The surface that this nanobody comes to cover on UPF0235 protein EXQ93_01820, from an Alphaproteobacteria bacterium, is made up of β-strands and a connecting turn, the N-terminal loop, and the end of the C-terminal helix. All structures and effects on binding described here are computed predictions, not laboratory measurements.

The target sequence is: MPSGPCTATKDGVLIGFHLQPRASKPGPGPIATDSSGHGVLKARVPAPPTDGRANAALCEMIAKQLGVPKTQVRIERGETSRHKTVLVEGDLLGRCEAWLRDLAG

The starting nanobody is: QVQLQESGGGLVQAGGSLRLSCTASGRTSSIVIMGWFRQAPGKEREFVATVVWIIDLTDYADSVKGRFTISRDNAKNTVYLQMNSLKPEDTAVYYCAADSEVSSPRRGDYKYWGQGTQVTVSS

The predicted pose of the binder on its target:
Amino acid sequence: MPSGPCTATKDGVLIGFHLQPRASKPGPGPIATDSSGHGVLKARVPAPPTDGRANAALCEMIAKQLGVPKTQVRIERGETSRHKTVLVEGDLLGRCEAWLRDLAG
Amino acid sequence: QVQLQESGGGLVQAGGSLRLSCTASGRTSSIVIMGWFRQAPGKEREFVATVVWIIDLTDYADSVKGRFTISRDNAKNTVYLQMNSLKPEDTAVYYCAADSEVSSPRRGDYKYWGQGTQVTVSS
């Protein structure tokens, strides 16, 4: 069975993303699965995929959505891939799940 | 390729209960949402209930809230629709649906559909 995009760890919450750079309509969603069947959140950012700008835009979107400083949000895996795992420091699984519920509604 | 198989339909008296099942097979790892729609004779197919599979988030049509409950069994790749306090107006063919994305859960444009199971509620 597919697992959801968010996983609690001792360091924070890991969130799986599929990043779409150069998007004309930025924003999160929809919820989907990756090629391995793991849950991801699609994310559209206006920034280009190069020079870390798309990554920075993604982290900024997450920080704003979850109400945390940008310094608590970093790319954990997939720095150069559209498939990314993002770490958000803190005990935030509840907020992440509320975000997913809002996007699914 | 995903296949959906409904079961549990039948004839029931008003005020009674039925439980529908829908089992997914094939590439079930791609499924993120499953739901139920129904179609009565002479009417358009309408939304009944959904569960966003991977976060266990449920939603219901206003006409069934408080009477119907959707649930899932991850081990069996199965969703259930428990239908309580049934009314003659609930008479319809009930269809299971599934999709690989959660975009418009209440719309009937899901990628995968079952064959349907008849529910008839007598007065």

Residues are numbered sequentially along each chain, not by an antibody scheme. Target residues are always identified as such, and all others belong to the nanobody, whose binding loops are CDR1, CDR2 and CDR3. Each trial makes one or more replacements in the parent sequence, the best design so far. The first parent is the starting nanobody, which cannot be placed on the target with confidence.

The first trial evaluates Leu57Ala, in CDR2, and the result is predicted to bind more loosely than the parent sequence. Neither molecule has a reliable pose, so no contact can explain the cost of shortening this side chain. Leu57 stays.

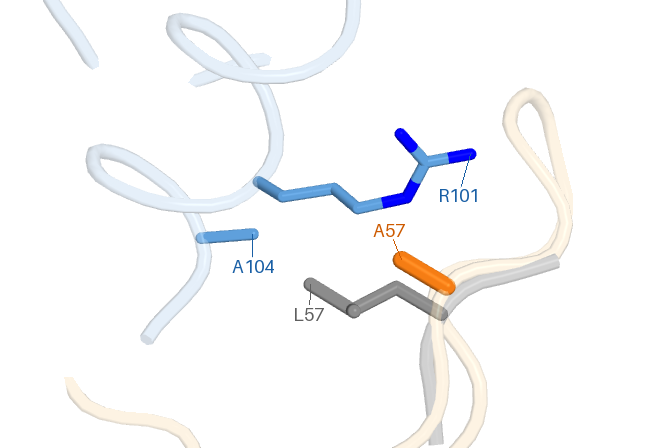
Leu57Ala is shown near target Arg101 and Ala104, with the old side chain in gray, the new one in orange and target residues in blue. Here and below, any dashes link polar atoms that lie close in one sampled model; some don't hold up in repeat predictions, and the text doesn't count them.

According to the structural model, Ser30His + Ser103Asn greatly increases binding. A defined complex now emerges. In CDR1, His30 hydrogen-bonds to target Thr33 and the backbone of target Asp34, and rests against target Ser35. In CDR3, Asn103 lies against target Pro30. Both side chains are polar, like serine, but reach farther, which may let the two loops anchor together. Their contributions cannot be separated here, and both enter the parent sequence.

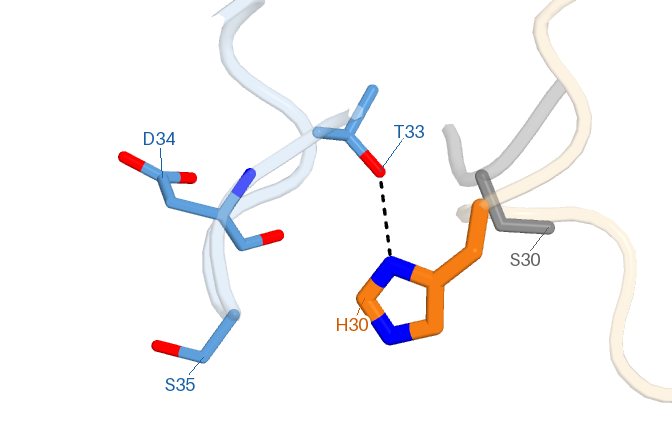
Ser30His is shown with target Thr33, Asp34 and Ser35.

The affinity of His30Val + Asp56Leu is estimated to be far lower than that of the parent sequence. Valine has no polar side-chain atoms, and the histidine's contacts give way to a backbone hydrogen bond to target Thr33. Leu56 loses the aspartate's marginal contact with target Arg101, and Leu57 leaves target Ala104. The missing imidazole is a plausible cause, though not an isolated one. Neither replacement is kept.

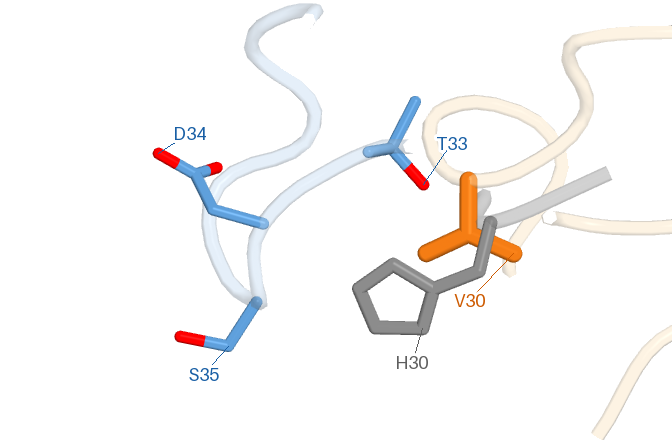
His30Val is shown with target Thr33, Asp34 and Ser35.

The next trial evaluates Ile55Leu + Leu57Val + Ser100Gln, and the product is a looser predicted binder. Leu55 still meets target Leu100 but lacks the backbone hydrogen bond to target Arg101. The shorter Val57 retains target Arg101 without reaching target Ala104, while Gln100, like serine, only grazes the strand. New contacts from Trp53 and Ile54 apparently do not offset the reduced hold on the helix, and the parent sequence stands.

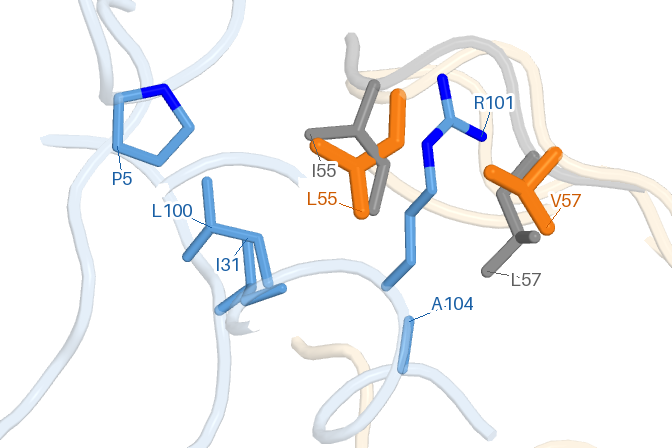
Ile55Leu + Leu57Val is shown with target Pro5, Ile31, Leu100, Arg101 and Ala104.

In the model, Asp56Glu + Glu101Tyr sharply decreases binding. The parent's Glu101 lies against target Pro30 and forms a salt bridge with target Lys42. A neutral, bulky tyrosine cannot reproduce that charge pairing, which may be why the variant has no dependable placement. It is discarded.

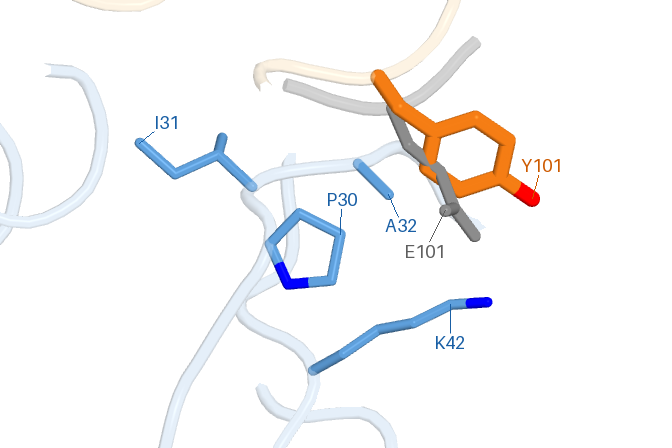
Glu101Tyr is shown with target Pro30, Ile31, Ala32 and Lys42.

For Asp56Gly + Asn103Trp, the estimated affinity is far below the parent's. The pose again becomes uncertain. An indole may be too large for the place that Asn103 occupies beside target Pro30, or glycine may make CDR2 too flexible. The trial cannot distinguish these explanations, and both replacements are dropped.

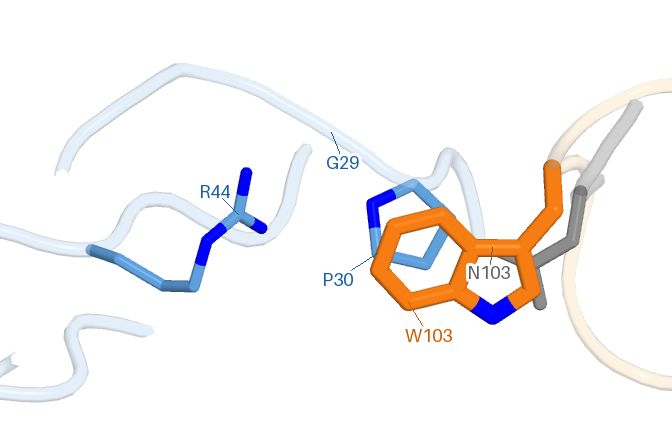
Asn103Trp is shown with target Gly29, Pro30 and Arg44.

Asn103Gln is evaluated alone, and the resulting nanobody is predicted to bind much more loosely. Glutamine carries the same amide one methylene farther out, yet only brushes target Pro30. Elsewhere, Val32 leaves target Thr33 and Leu57 leaves target Ala104, while Ile54 meets target Ile31. Side-chain length seems to matter here, perhaps because a poor local fit shifts the other loops. Asn103 is retained.

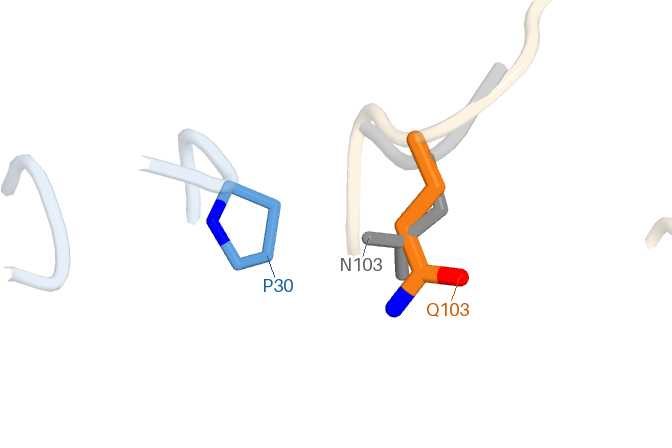
Asn103Gln is shown with target Pro30.

According to the model, Ile54Val + Glu101Asp greatly decreases binding. No trustworthy complex is obtained. Aspartate preserves the negative charge but may be too short to pair well with target Lys42. Since Ile54 makes only glancing contacts in the parent, the glutamate is the likelier loss, although this remains an inference. The parent sequence is unchanged.

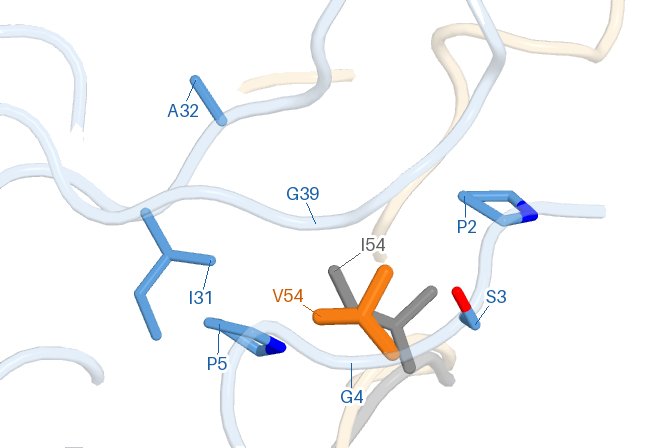
Ile54Val is shown with target Pro2 to Pro5, Ile31, Ala32 and Gly39.

The Ile55Tyr + Ser100Asn variant has a much lower estimated affinity than the parent sequence. Tyr55 preserves the isoleucine's contact with target Leu100 and its backbone hydrogen bond, and adds packing against target Arg101 and Ala104. Asn100 remains peripheral, and Val32 loses target Thr33. These contacts do not readily explain so large a decline. The variant is set aside.

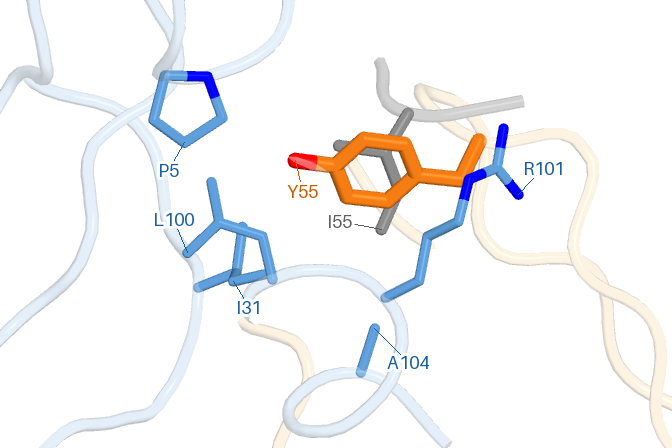
Ile55Tyr is shown with target Pro5, Ile31, Leu100, Arg101 and Ala104.

The replacement evaluated next is Leu57Tyr, and it gives a tighter predicted binder. Where leucine lies against target Arg101 and Ala104, tyrosine covers target Ala104 and Gly105. These small residues leave the backbone at the helix end accessible, a surface that probably suits a broad, flat ring. The gain belongs to this replacement alone, and Tyr57 joins the parent sequence.

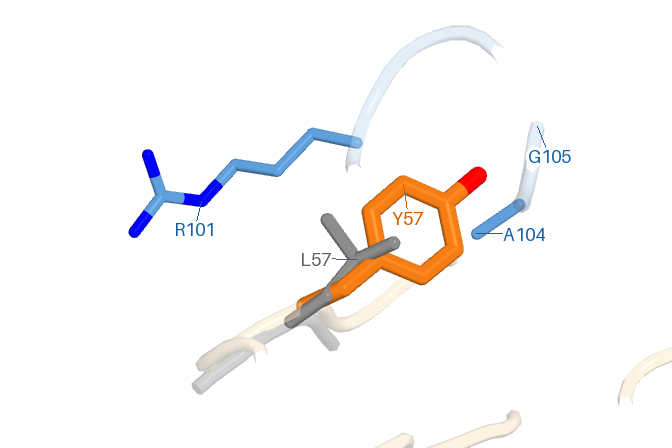
Leu57Tyr is shown with target Arg101, Ala104 and Gly105.

The model indicates that His30Ser + Tyr57Leu strongly decreases binding. Ser30 offers only a backbone hydrogen bond to target Thr33, and Leu57 scarcely reaches the helix. The decline is larger than undoing the previous trial would account for, which suggests that His30 contributes in its own right. Both parental residues stay.

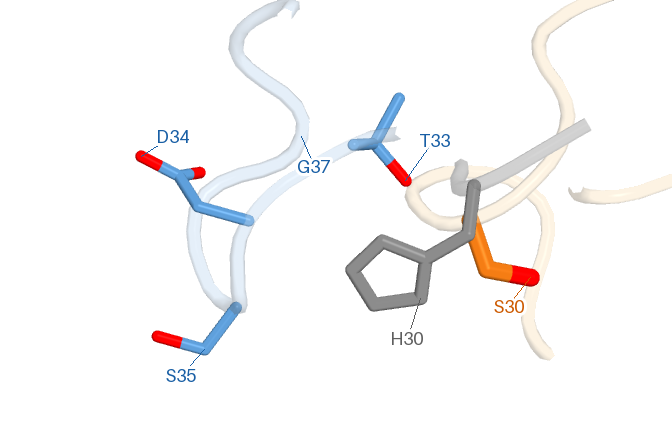
His30Ser is shown with target Thr33, Asp34, Ser35 and Gly37.

The affinity of Val32Ala + Ile54Leu + Ser100Glu is estimated to be lower than the parent's. Ala32 largely gives up the valine's packing against target Thr33. Leu54 moves from target Ser3 and Gly4 toward the strands, Glu100 forms a main-chain hydrogen bond with target Thr33, and the hydrogen bonds of His30 rearrange. The added contacts apparently do not compensate for those disturbed, and none of the replacements is kept.

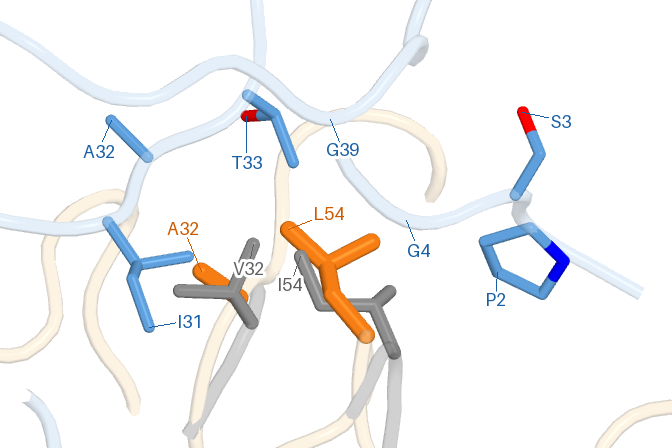
Val32Ala + Ile54Leu is shown with target Pro2 to Gly4, Ile31 to Thr33, and Gly39.

When Trp53Leu + Ile54Val + Ser104Asn is evaluated, the result is predicted to bind more tightly than the parent sequence. Val54 keeps target Pro2 and exchanges target Ser3 and Gly4 for target Gly39. Leu53, like the tryptophan, only skims target Pro2, and position 104 has no persistent contact before or after. Framework Asn74 reaches target Met1, although His30 loses its bond to target Thr33. A slimmer CDR2 may settle more easily beside the target's N-terminus, but the contacts give no firm explanation. All three are carried forward. The acceptance of Val54 here also adds to the suspicion that Glu101Asp caused the earlier loss.

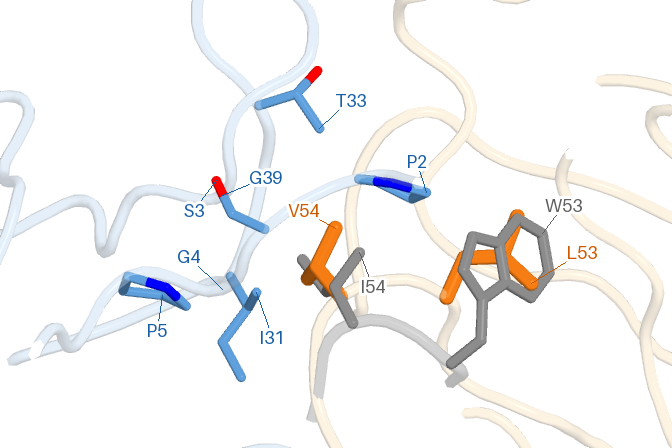
Trp53Leu + Ile54Val is shown with target Pro2 to Pro5, Ile31, Thr33 and Gly39.

According to the structural model, Asp56Lys + Pro105Met greatly reduces binding. Lys56 finds no stable partner, and neighboring Ile55 loses its packing against target Arg101, though His30 regains its bond to target Thr33. Met105 touches target Ala104 as proline does. Proline also restrains the backbone, however, so its removal may loosen CDR3. The parent sequence is retained.

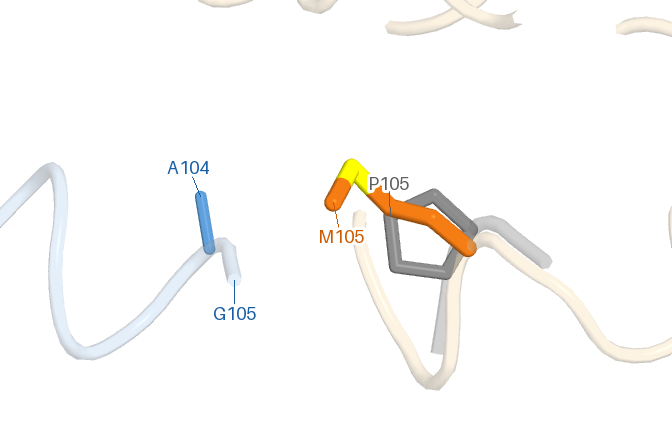
Pro105Met is shown with target Ala104 and Gly105.

The Ser29Lys + Asp56Arg variant's affinity is estimated to be higher than that of the parent sequence. Whereas Ser29 hardly reaches the target, Lys29 hydrogen-bonds to the backbone of target Ser35 and lies along target Ser36 and Gly37. Arg56 rests against target Met1 as Asn74 leaves it, and His30 bonds to target Thr33 and the backbone of target Asp34. Neither new residue forms a salt bridge, so reach may matter more than charge. Both pass into the parent sequence, their separate effects unknown.

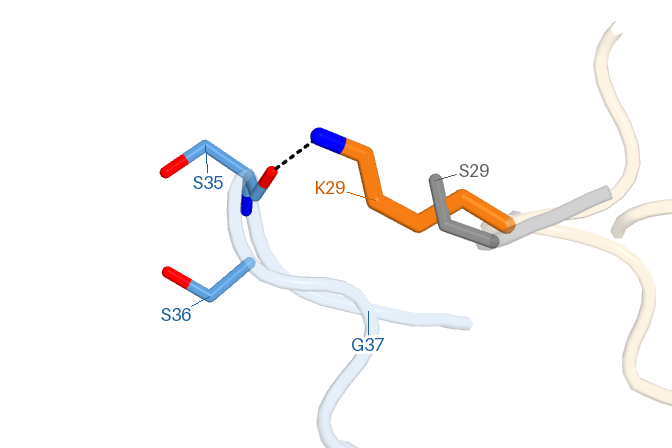
Ser29Lys is shown with target Ser35, Ser36 and Gly37.

The following trial evaluates Tyr57Ala + Ser100Val + Pro105Ile, and the product is a far looser predicted binder. The parent's Tyr57 now spans target Arg101, Ala104 and Gly105, of which Ala57 keeps only the arginine. Ile105 makes fainter contact with target Ala104 than proline does, and Val100 stays marginal. Uncovering the helix end probably outweighs a new main-chain hydrogen bond between Val54 and target Gly4. The variant is rejected.

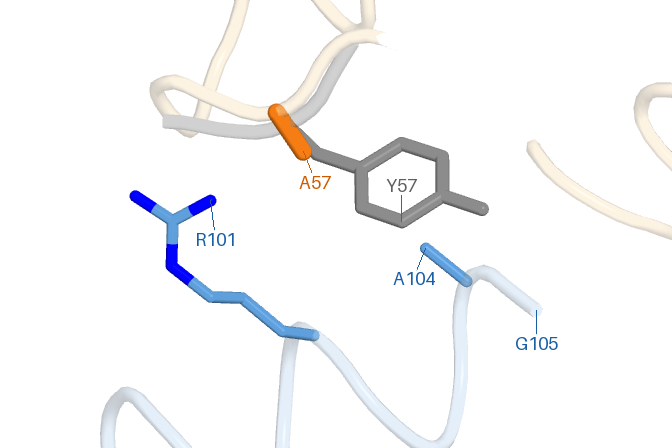
Tyr57Ala is shown with target Arg101, Ala104 and Gly105.

In the model, Lys29Ser + Leu53Trp decreases binding. Serine gives up the lysine's hold on the turn, and Trp53 makes no lasting contact. In addition, Arg56 separates from target Met1 and Tyr57 from target Gly105. The result is consistent with a benefit from Lys29, Leu53 or both, and both remain.

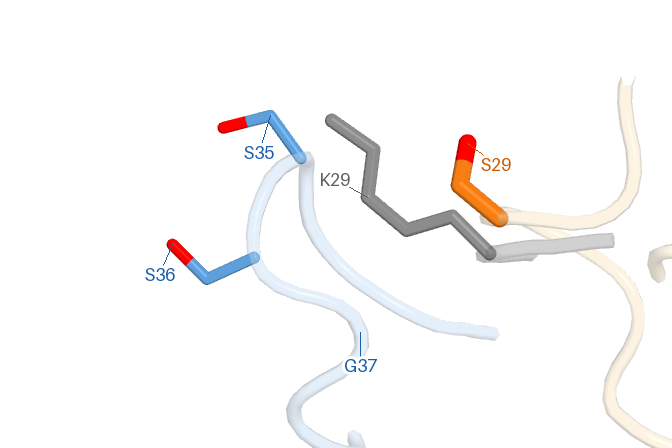
Lys29Ser is shown with target Ser35, Ser36 and Gly37.

For Val102Leu, the estimated affinity is far lower than the parent's. Either residue forms a main-chain hydrogen bond with target Ile31 and fits against target Ile31 and Ala104, so the local contacts do not explain the difference. The β-branched valine may better support strand-like pairing, or the larger leucine may tilt the nanobody. A shift would fit the changes elsewhere, as Lys29 leaves target Gly37 and Asn74 takes the place of Arg56 at target Met1. Val102 is kept.

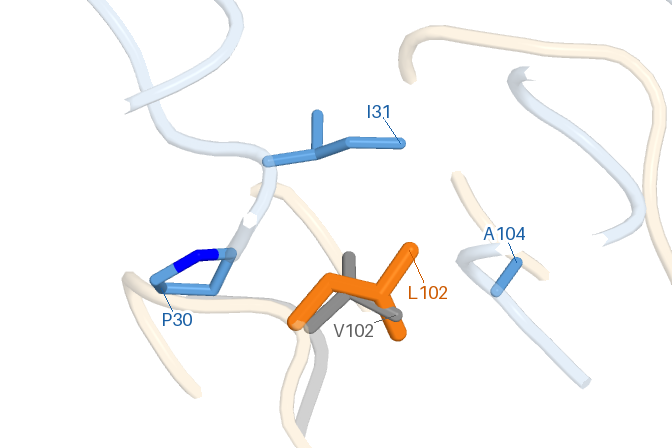
Val102Leu is shown with target Pro30, Ile31 and Ala104.

The best design overall is therefore Ser29Lys + Ser30His + Trp53Leu + Ile54Val + Asp56Arg + Leu57Tyr + Ser103Asn + Ser104Asn. It has a confidently modeled interface and is predicted to bind far better than the starting nanobody.

Its sequence is: QVQLQESGGGLVQAGGSLRLSCTASGRTKHIVIMGWFRQAPGKEREFVATVVLVIRYTDYADSVKGRFTISRDNAKNTVYLQMNSLKPEDTAVYYCAADSEVNNPRRGDYKYWGQGTQVTVSS

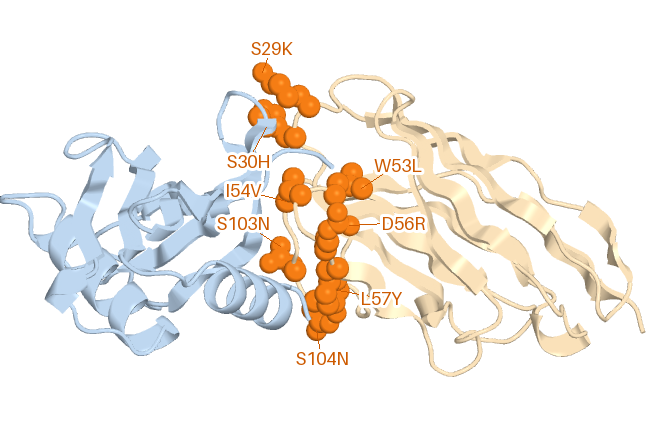
The final complex is shown with the target in pale blue, the nanobody in pale orange and the side chains that differ from the start as orange spheres.

The predictions favor a binder whose CDR3 fits the target's strand precisely. Glu101 supplies a long acidic side chain for target Lys42, Val102 a compact hydrophobic one where the main chain pairs with target Ile31, and Asn103 a short amide beside target Pro30. At the turn, they favor CDR1 residues long enough to hydrogen-bond to the target backbone, His30 and probably Lys29, with Val32 packing on the adjacent strand. At the helix end, they favor the aromatic Tyr57, accompanied by nonpolar Ile55 and Pro105. Val54 and Arg56, with framework Arg72 and Asn74, cover target Gly39 and the N-terminus, though their individual value is less certain.

The clearest thing to avoid is lengthening position 102 or 103, where a single added methylene sharply lowers predicted affinity. Combined replacements also argue against shortening or neutralizing Glu101, removing the ring of His30, Tyr57 or Pro105, or enlarging Ser100. On this target, the predictions favor leaving the strand-pairing core undisturbed once it fits, and extending contact outward over the turn and the end of the helix.